# Antibody edits against a DUF433 protein

The starting design is an antibody Fv modelled against a DUF433 domain-containing protein from Halobacteria. It meets the target with CDR-H3 and all three light-chain CDRs, while its light-chain framework pairs with a strand near the target's C-terminus. All structures and binding effects here come from computation, not measurement.

Target: MTEIVSTEGVLGGQPRIADRRISVVQIVEWIHEEGMEPETVAAEFDLDLSSIYRALAYYYENVEELSDYREQRETRRRESRSEQPTPETVERL

Starting design: VH: QVQLQESGPGLVKPSQTLSLTCSFSGFSLSTDKVPIGWIRQPSGKGLEWLAYISYSDIADYNPSLKSRLTISKDTSKNQVSLKITSVTAADTAVYFCARRSDYFLDYWGQGTLVTVSS VL: DIQMTQSTSSLSASVGDRVTITCRASQRISDWLAWYQQKPGKAVKLLIYYVDDLESGVPSRFSGSGSGTDYTLTISSLQQEDFATYFCQQHSIGHWTFGQGTKLEIK

H: and L: mark the binder's heavy and light chains, each numbered sequentially, and unprefixed residues are the target's. Each mutant is compared with the reference, the best design so far.

## H:Asp102Phe

Q: In CDR-H3, H:Asp102 salt-bridges Arg20, hydrogen-bonds to Arg21's backbone and rests against Arg21 and Ile22. Imagine phenylalanine here. How would affinity compare?

A: Predicted affinity is far lower. The mutant cannot be placed reliably, so its contacts are unknown, but a neutral ring probably cannot replace an acid beside arginines.

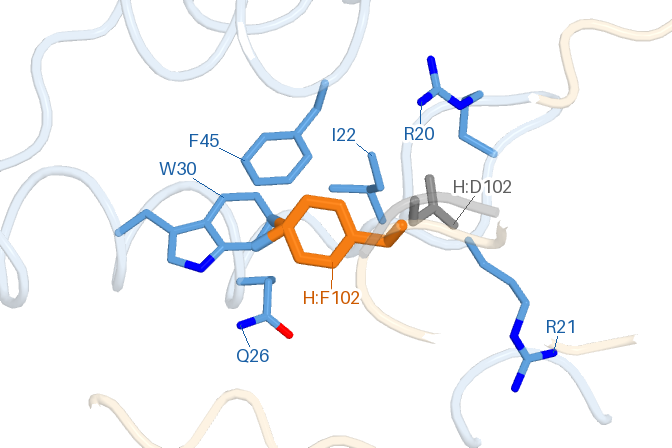
H:Asp102Phe, with the old side chain gray, the new one orange and target residues, including Arg20, Arg21 and Ile22, blue. These views use one predicted model apiece and draw its polar contacts as dashes; the discussion ignores those that don't recur across predictions.

## L:Ser30Arg

Q: L:Ser30, in CDR-L1, hydrogen-bonds to Glu34. Is the arginine mutant worse at binding than the reference?

A: No, it is predicted to be better, and becomes the reference. Arginine salt-bridges Glu34 and lies against it and Met36, so both charge and reach probably help.

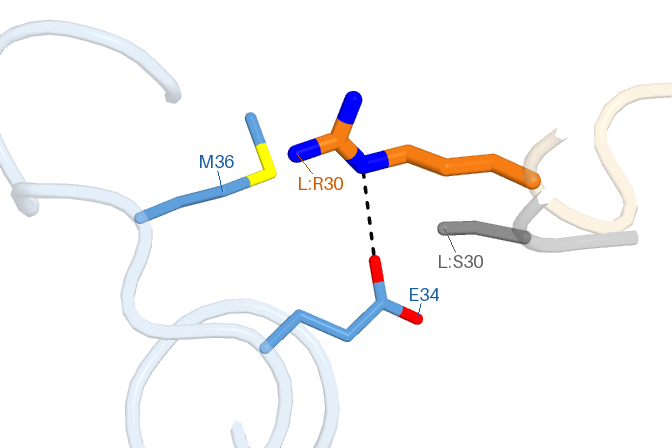
L:Ser30Arg beside Glu34 and Met36.

## L:Arg30Gly

Q: L:Arg30 now engages Glu34 and Met36. Does glycine here favour binding or disfavour it?

A: It strongly disfavours predicted binding. Glycine keeps no lasting contact, which suggests that the side chain matters here.

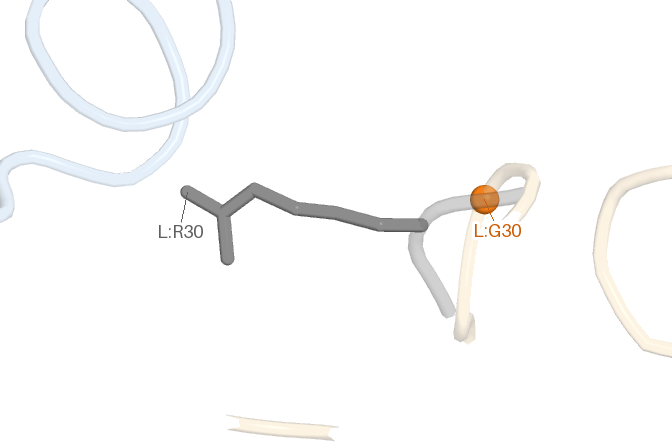
L:Arg30Gly, with the old binder overlaid on the new pose and no target residue near enough to draw.

## H:Phe104Ile

Q: H:Phe104, in CDR-H3, leans on Arg21. What's the verdict on isoleucine?

A: Favourable: modelled binding improves, and the edit is kept. Isoleucine still touches Arg21, while H:Ser101 and H:Tyr103 gain hydrogen bonds to that residue. The smaller side chain may let the loop settle closer.

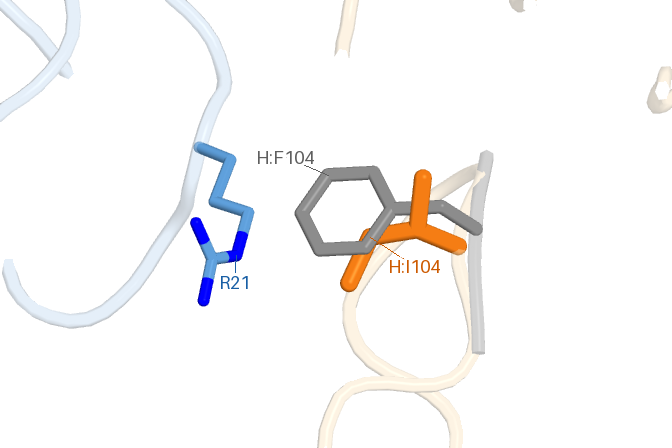
H:Phe104Ile beside Arg21.

## H:Tyr103Asn

Q: H:Tyr103, in CDR-H3, packs against Arg21 and Phe45 and hydrogen-bonds to Gln26 and Arg21's backbone. What is the binding consequence of asparagine?

A: Greatly reduced predicted binding. Only the Phe45 contact survives, and H:Ser101 loses its bond to Arg21. Asparagine is polar but probably too short to span tyrosine's partners.

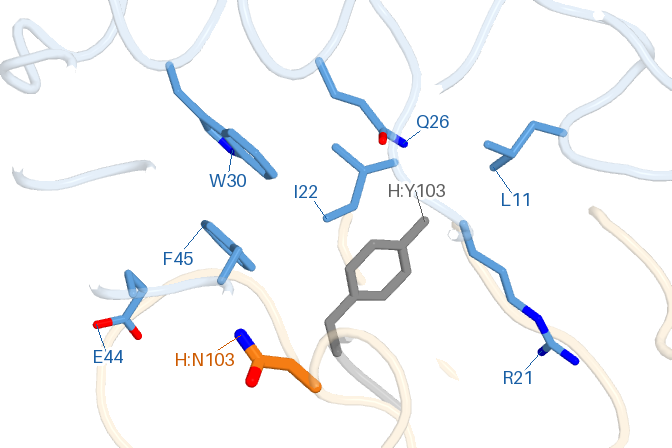
H:Tyr103Asn among Arg21, Gln26 and Phe45.

## L:Gly94Arg

Q: L:Gly94, in CDR-L3, only grazes Glu44. With arginine here, how would affinity compare?

A: Computed affinity is lower than the reference's. Despite its opposite charge, arginine also only grazes Glu44. L:Arg30 and L:Trp32 lose contact with Met36, which may contribute, though the local contacts offer no explanation.

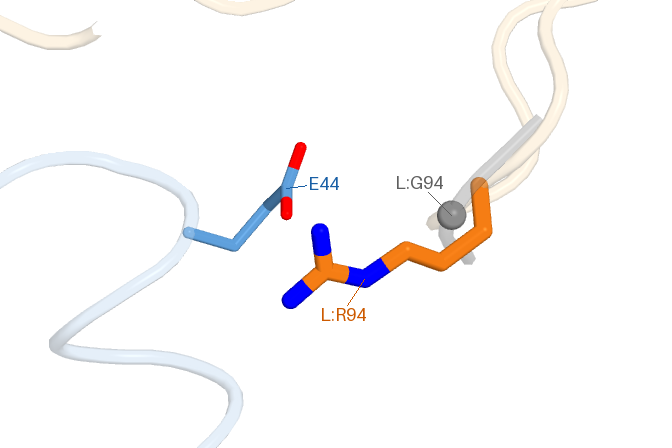
L:Gly94Arg near Glu44, with the old binder overlaid on the new pose.

## L:His91Lys

Q: L:His91, in CDR-L3, touches and hydrogen-bonds to Glu44. Does the lysine mutant bind worse?

A: No, it is expected to bind better, and is carried forward. Lysine salt-bridges Glu44, the L:Gly94 backbone gains a hydrogen bond to the same acid, and H:Tyr103 reaches Trp30. A full positive charge seems well placed here.

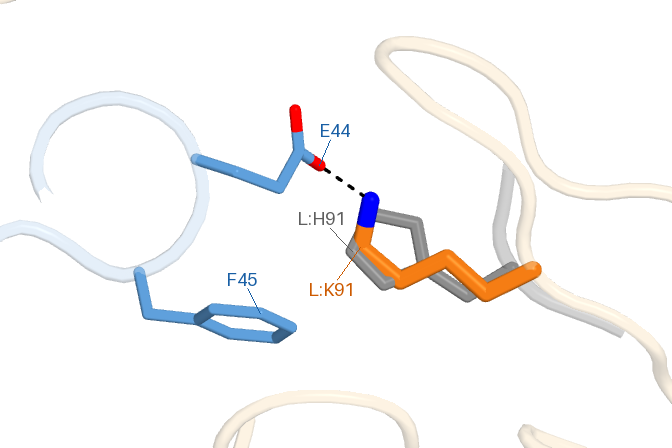
L:His91Lys beside Glu44 and Phe45.

## H:Arg100Tyr

Q: H:Arg100, in CDR-H3, salt-bridges Glu44 and hydrogen-bonds to its backbone. Does tyrosine favour binding or disfavour it?

A: It heavily disfavours modelled binding. Tyrosine finds no stable partner, and H:Asp102 and H:Tyr103 lose contacts too. Arginine's hold on Glu44 may position the whole loop.

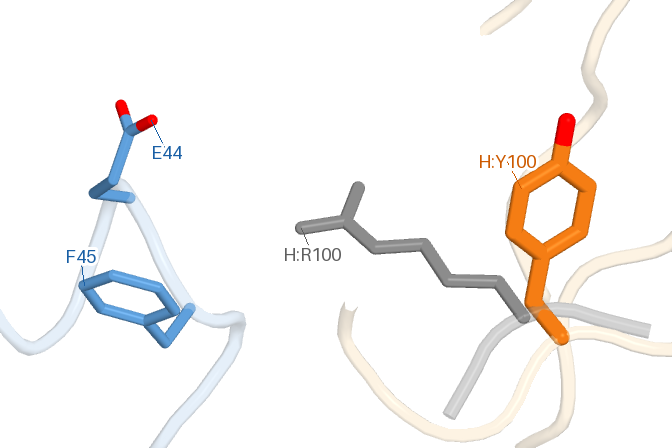
H:Arg100Tyr near Glu44 and Phe45.

## L:Trp32Thr

Q: L:Trp32, in CDR-L1, lies against Trp30, Met36 and Phe45. What's the verdict on threonine?

A: Unfavourable, with weaker predicted binding. Threonine reaches only Trp30 and is probably too small to cover this hydrophobic patch. L:Arg28 gains a salt bridge to Glu34, but H:Arg100 loses its own to Glu44.

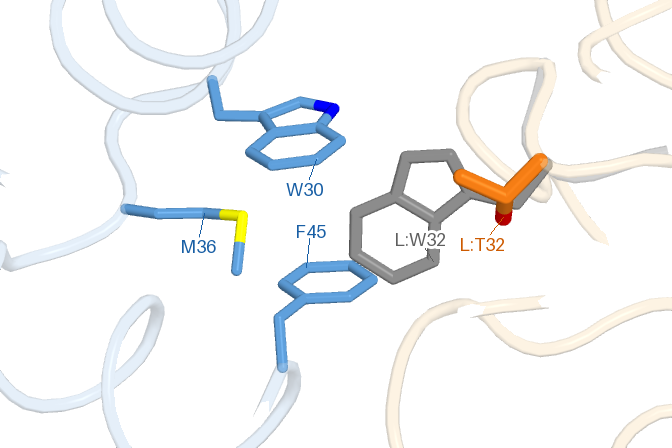
L:Trp32Thr facing Trp30, Met36 and Phe45.

## L:Asp53Phe

Q: L:Asp53, in CDR-L2, sits against Leu11. In short, what does phenylalanine do to binding?

A: It enhances computed binding, making this the reference. The ring contacts both Leu11 and Gly12, and likely suits this nonpolar stretch of loop better than a charged group does.

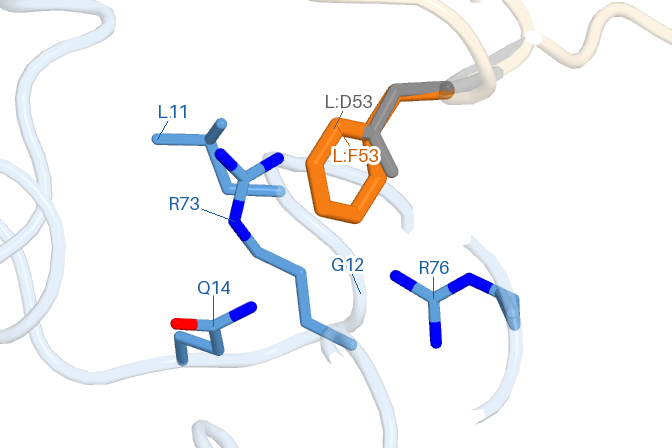
L:Asp53Phe beside Leu11 and Gly12.

## L:Asp52Glu

Q: L:Asp52, in CDR-L2, salt-bridges Arg76. Suppose it becomes glutamate. How would affinity compare?

A: Predicted affinity is roughly unchanged, so aspartate stays. The longer acid keeps the salt bridge, suggesting that charge matters more than exact length.

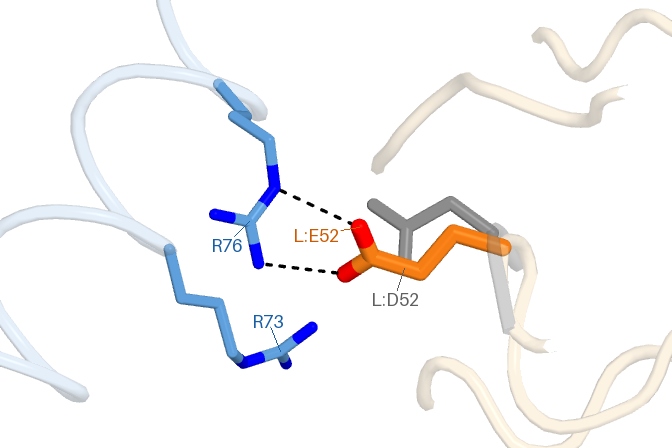
L:Asp52Glu near Arg73 and Arg76.

## H:Ser56Pro

Q: H:Ser56, in CDR-H2, just brushes Asp46. Is the proline mutant worse at binding?

A: No, the two are predicted to be comparable, and the reference stands. Proline makes no persistent contact, but there is probably little to lose at this edge of the interface.

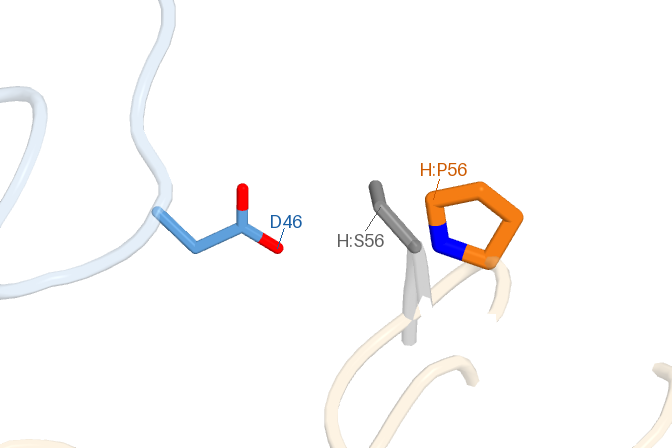
H:Ser56Pro near Asp46.

## H:Tyr103Leu

Q: H:Tyr103 now packs against Arg21, Trp30 and Phe45, still bonding to Gln26 and Arg21's backbone. Does leucine favour binding or disfavour it?

A: It sharply disfavours computed binding. Leucine touches only Phe45 and makes neither hydrogen bond, so hydrophobicity alone appears insufficient.

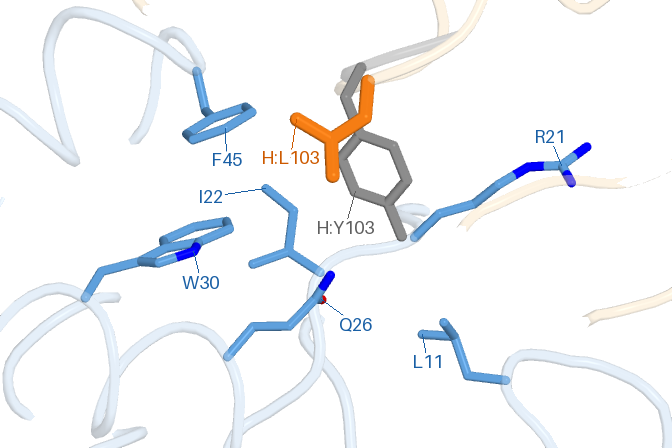
H:Tyr103Leu among Arg21, Gln26, Trp30 and Phe45.

## L:Gly94Tyr

Q: L:Gly94 now hydrogen-bonds to Glu44 through its backbone. What's the verdict on tyrosine?

A: Neutral: modelled binding is about the same, and glycine stays. Tyrosine only skims Glu44, and the contacts do not explain why losing the bond costs so little.

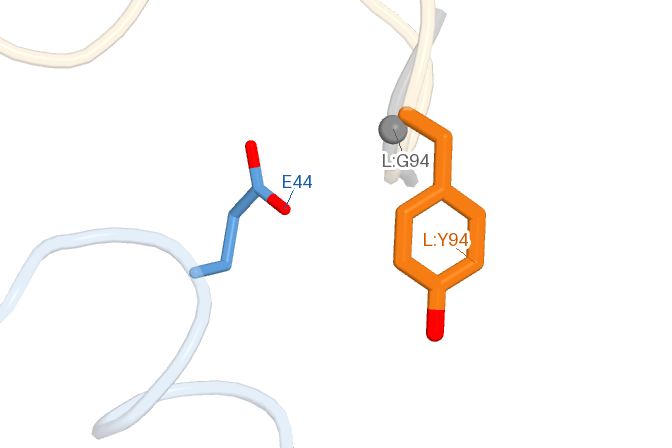
L:Gly94Tyr near Glu44.

## H:Tyr103Ser

Q: H:Tyr103 links Arg21, Gln26, Trp30 and Phe45. What is the binding consequence of serine?

A: Reduced predicted binding. Serine hardly reaches Phe45, suggesting that a hydroxyl is of little use without the ring. L:Tyr50 picks up a bond to Arg21's backbone, which may soften the loss.

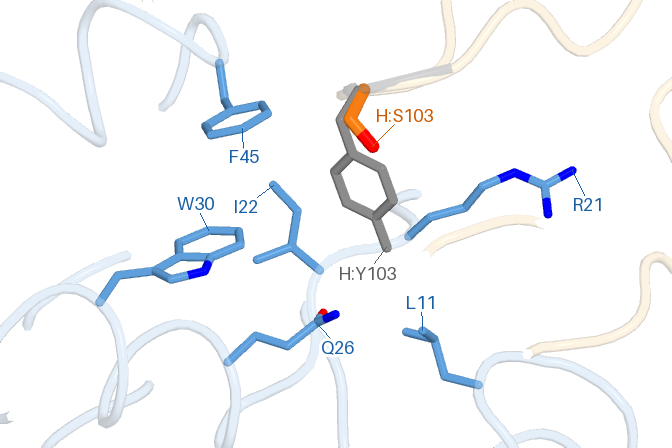
H:Tyr103Ser with Arg21, Gln26, Trp30 and Phe45.

## H:Arg100Pro

Q: H:Arg100 holds both the side chain and backbone of Glu44. Picture proline instead. How would affinity compare?

A: Expected affinity is lower than the reference's. Proline has no regular contact with the target. H:Tyr103 gains a hydrogen bond to Glu44 but loses the one to Arg21, an exchange that apparently cannot make up for the missing salt bridge.

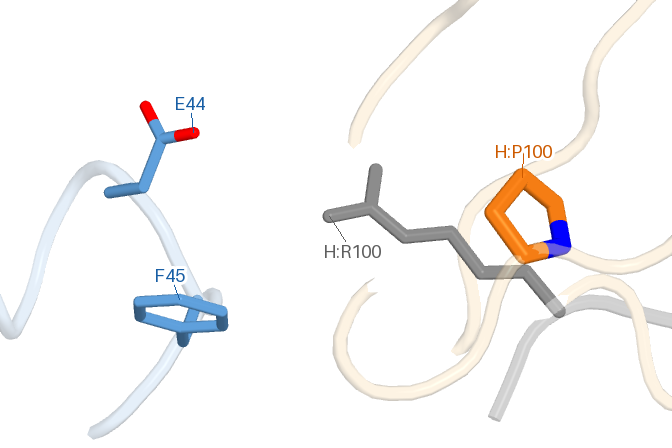
H:Arg100Pro near Glu44 and Phe45.

## L:Ser30Arg + H:Phe104Ile + L:His91Lys + L:Asp53Phe

The best design overall carries these four edits and is predicted to bind far better than the start, in a confidently modelled pose.

Final design: VH: QVQLQESGPGLVKPSQTLSLTCSFSGFSLSTDKVPIGWIRQPSGKGLEWLAYISYSDIADYNPSLKSRLTISKDTSKNQVSLKITSVTAADTAVYFCARRSDYILDYWGQGTLVTVSS VL: DIQMTQSTSSLSASVGDRVTITCRASQRIRDWLAWYQQKPGKAVKLLIYYVDFLESGVPSRFSGSGSGTDYTLTISSLQQEDFATYFCQQKSIGHWTFGQGTKLEIK

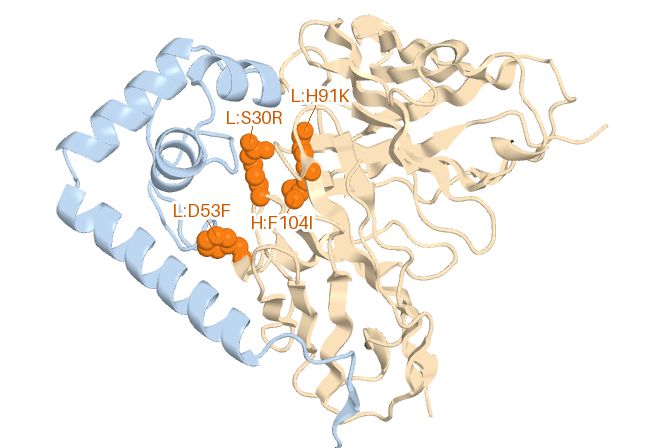
The whole final complex, with the target pale blue, the binder pale orange and side chains that differ from the start as orange spheres.

The predictions favour a binder that matches this target's charges patch by patch. Glu44 takes positive side chains at H:100 and L:91, and Glu34 takes arginine at L:30. The target's arginines pair with aspartate at H:102 and either acid at L:52. The light-chain framework also lies along Glu88 to Glu91, though no mutant tests that contact.

Alongside these charges, the predictions favour aromatic rings: tyrosine at H:103 for both packing and hydrogen bonds, tryptophan at L:32 over the hydrophobic patch, and phenylalanine at L:53 against Leu11. At H:104, however, isoleucine is preferred to phenylalanine.

They argue against removing the charges at H:100, H:102 or L:30, shrinking H:Tyr103 or L:Trp32, and placing arginine at L:94, where it sits near an acid without pairing with it.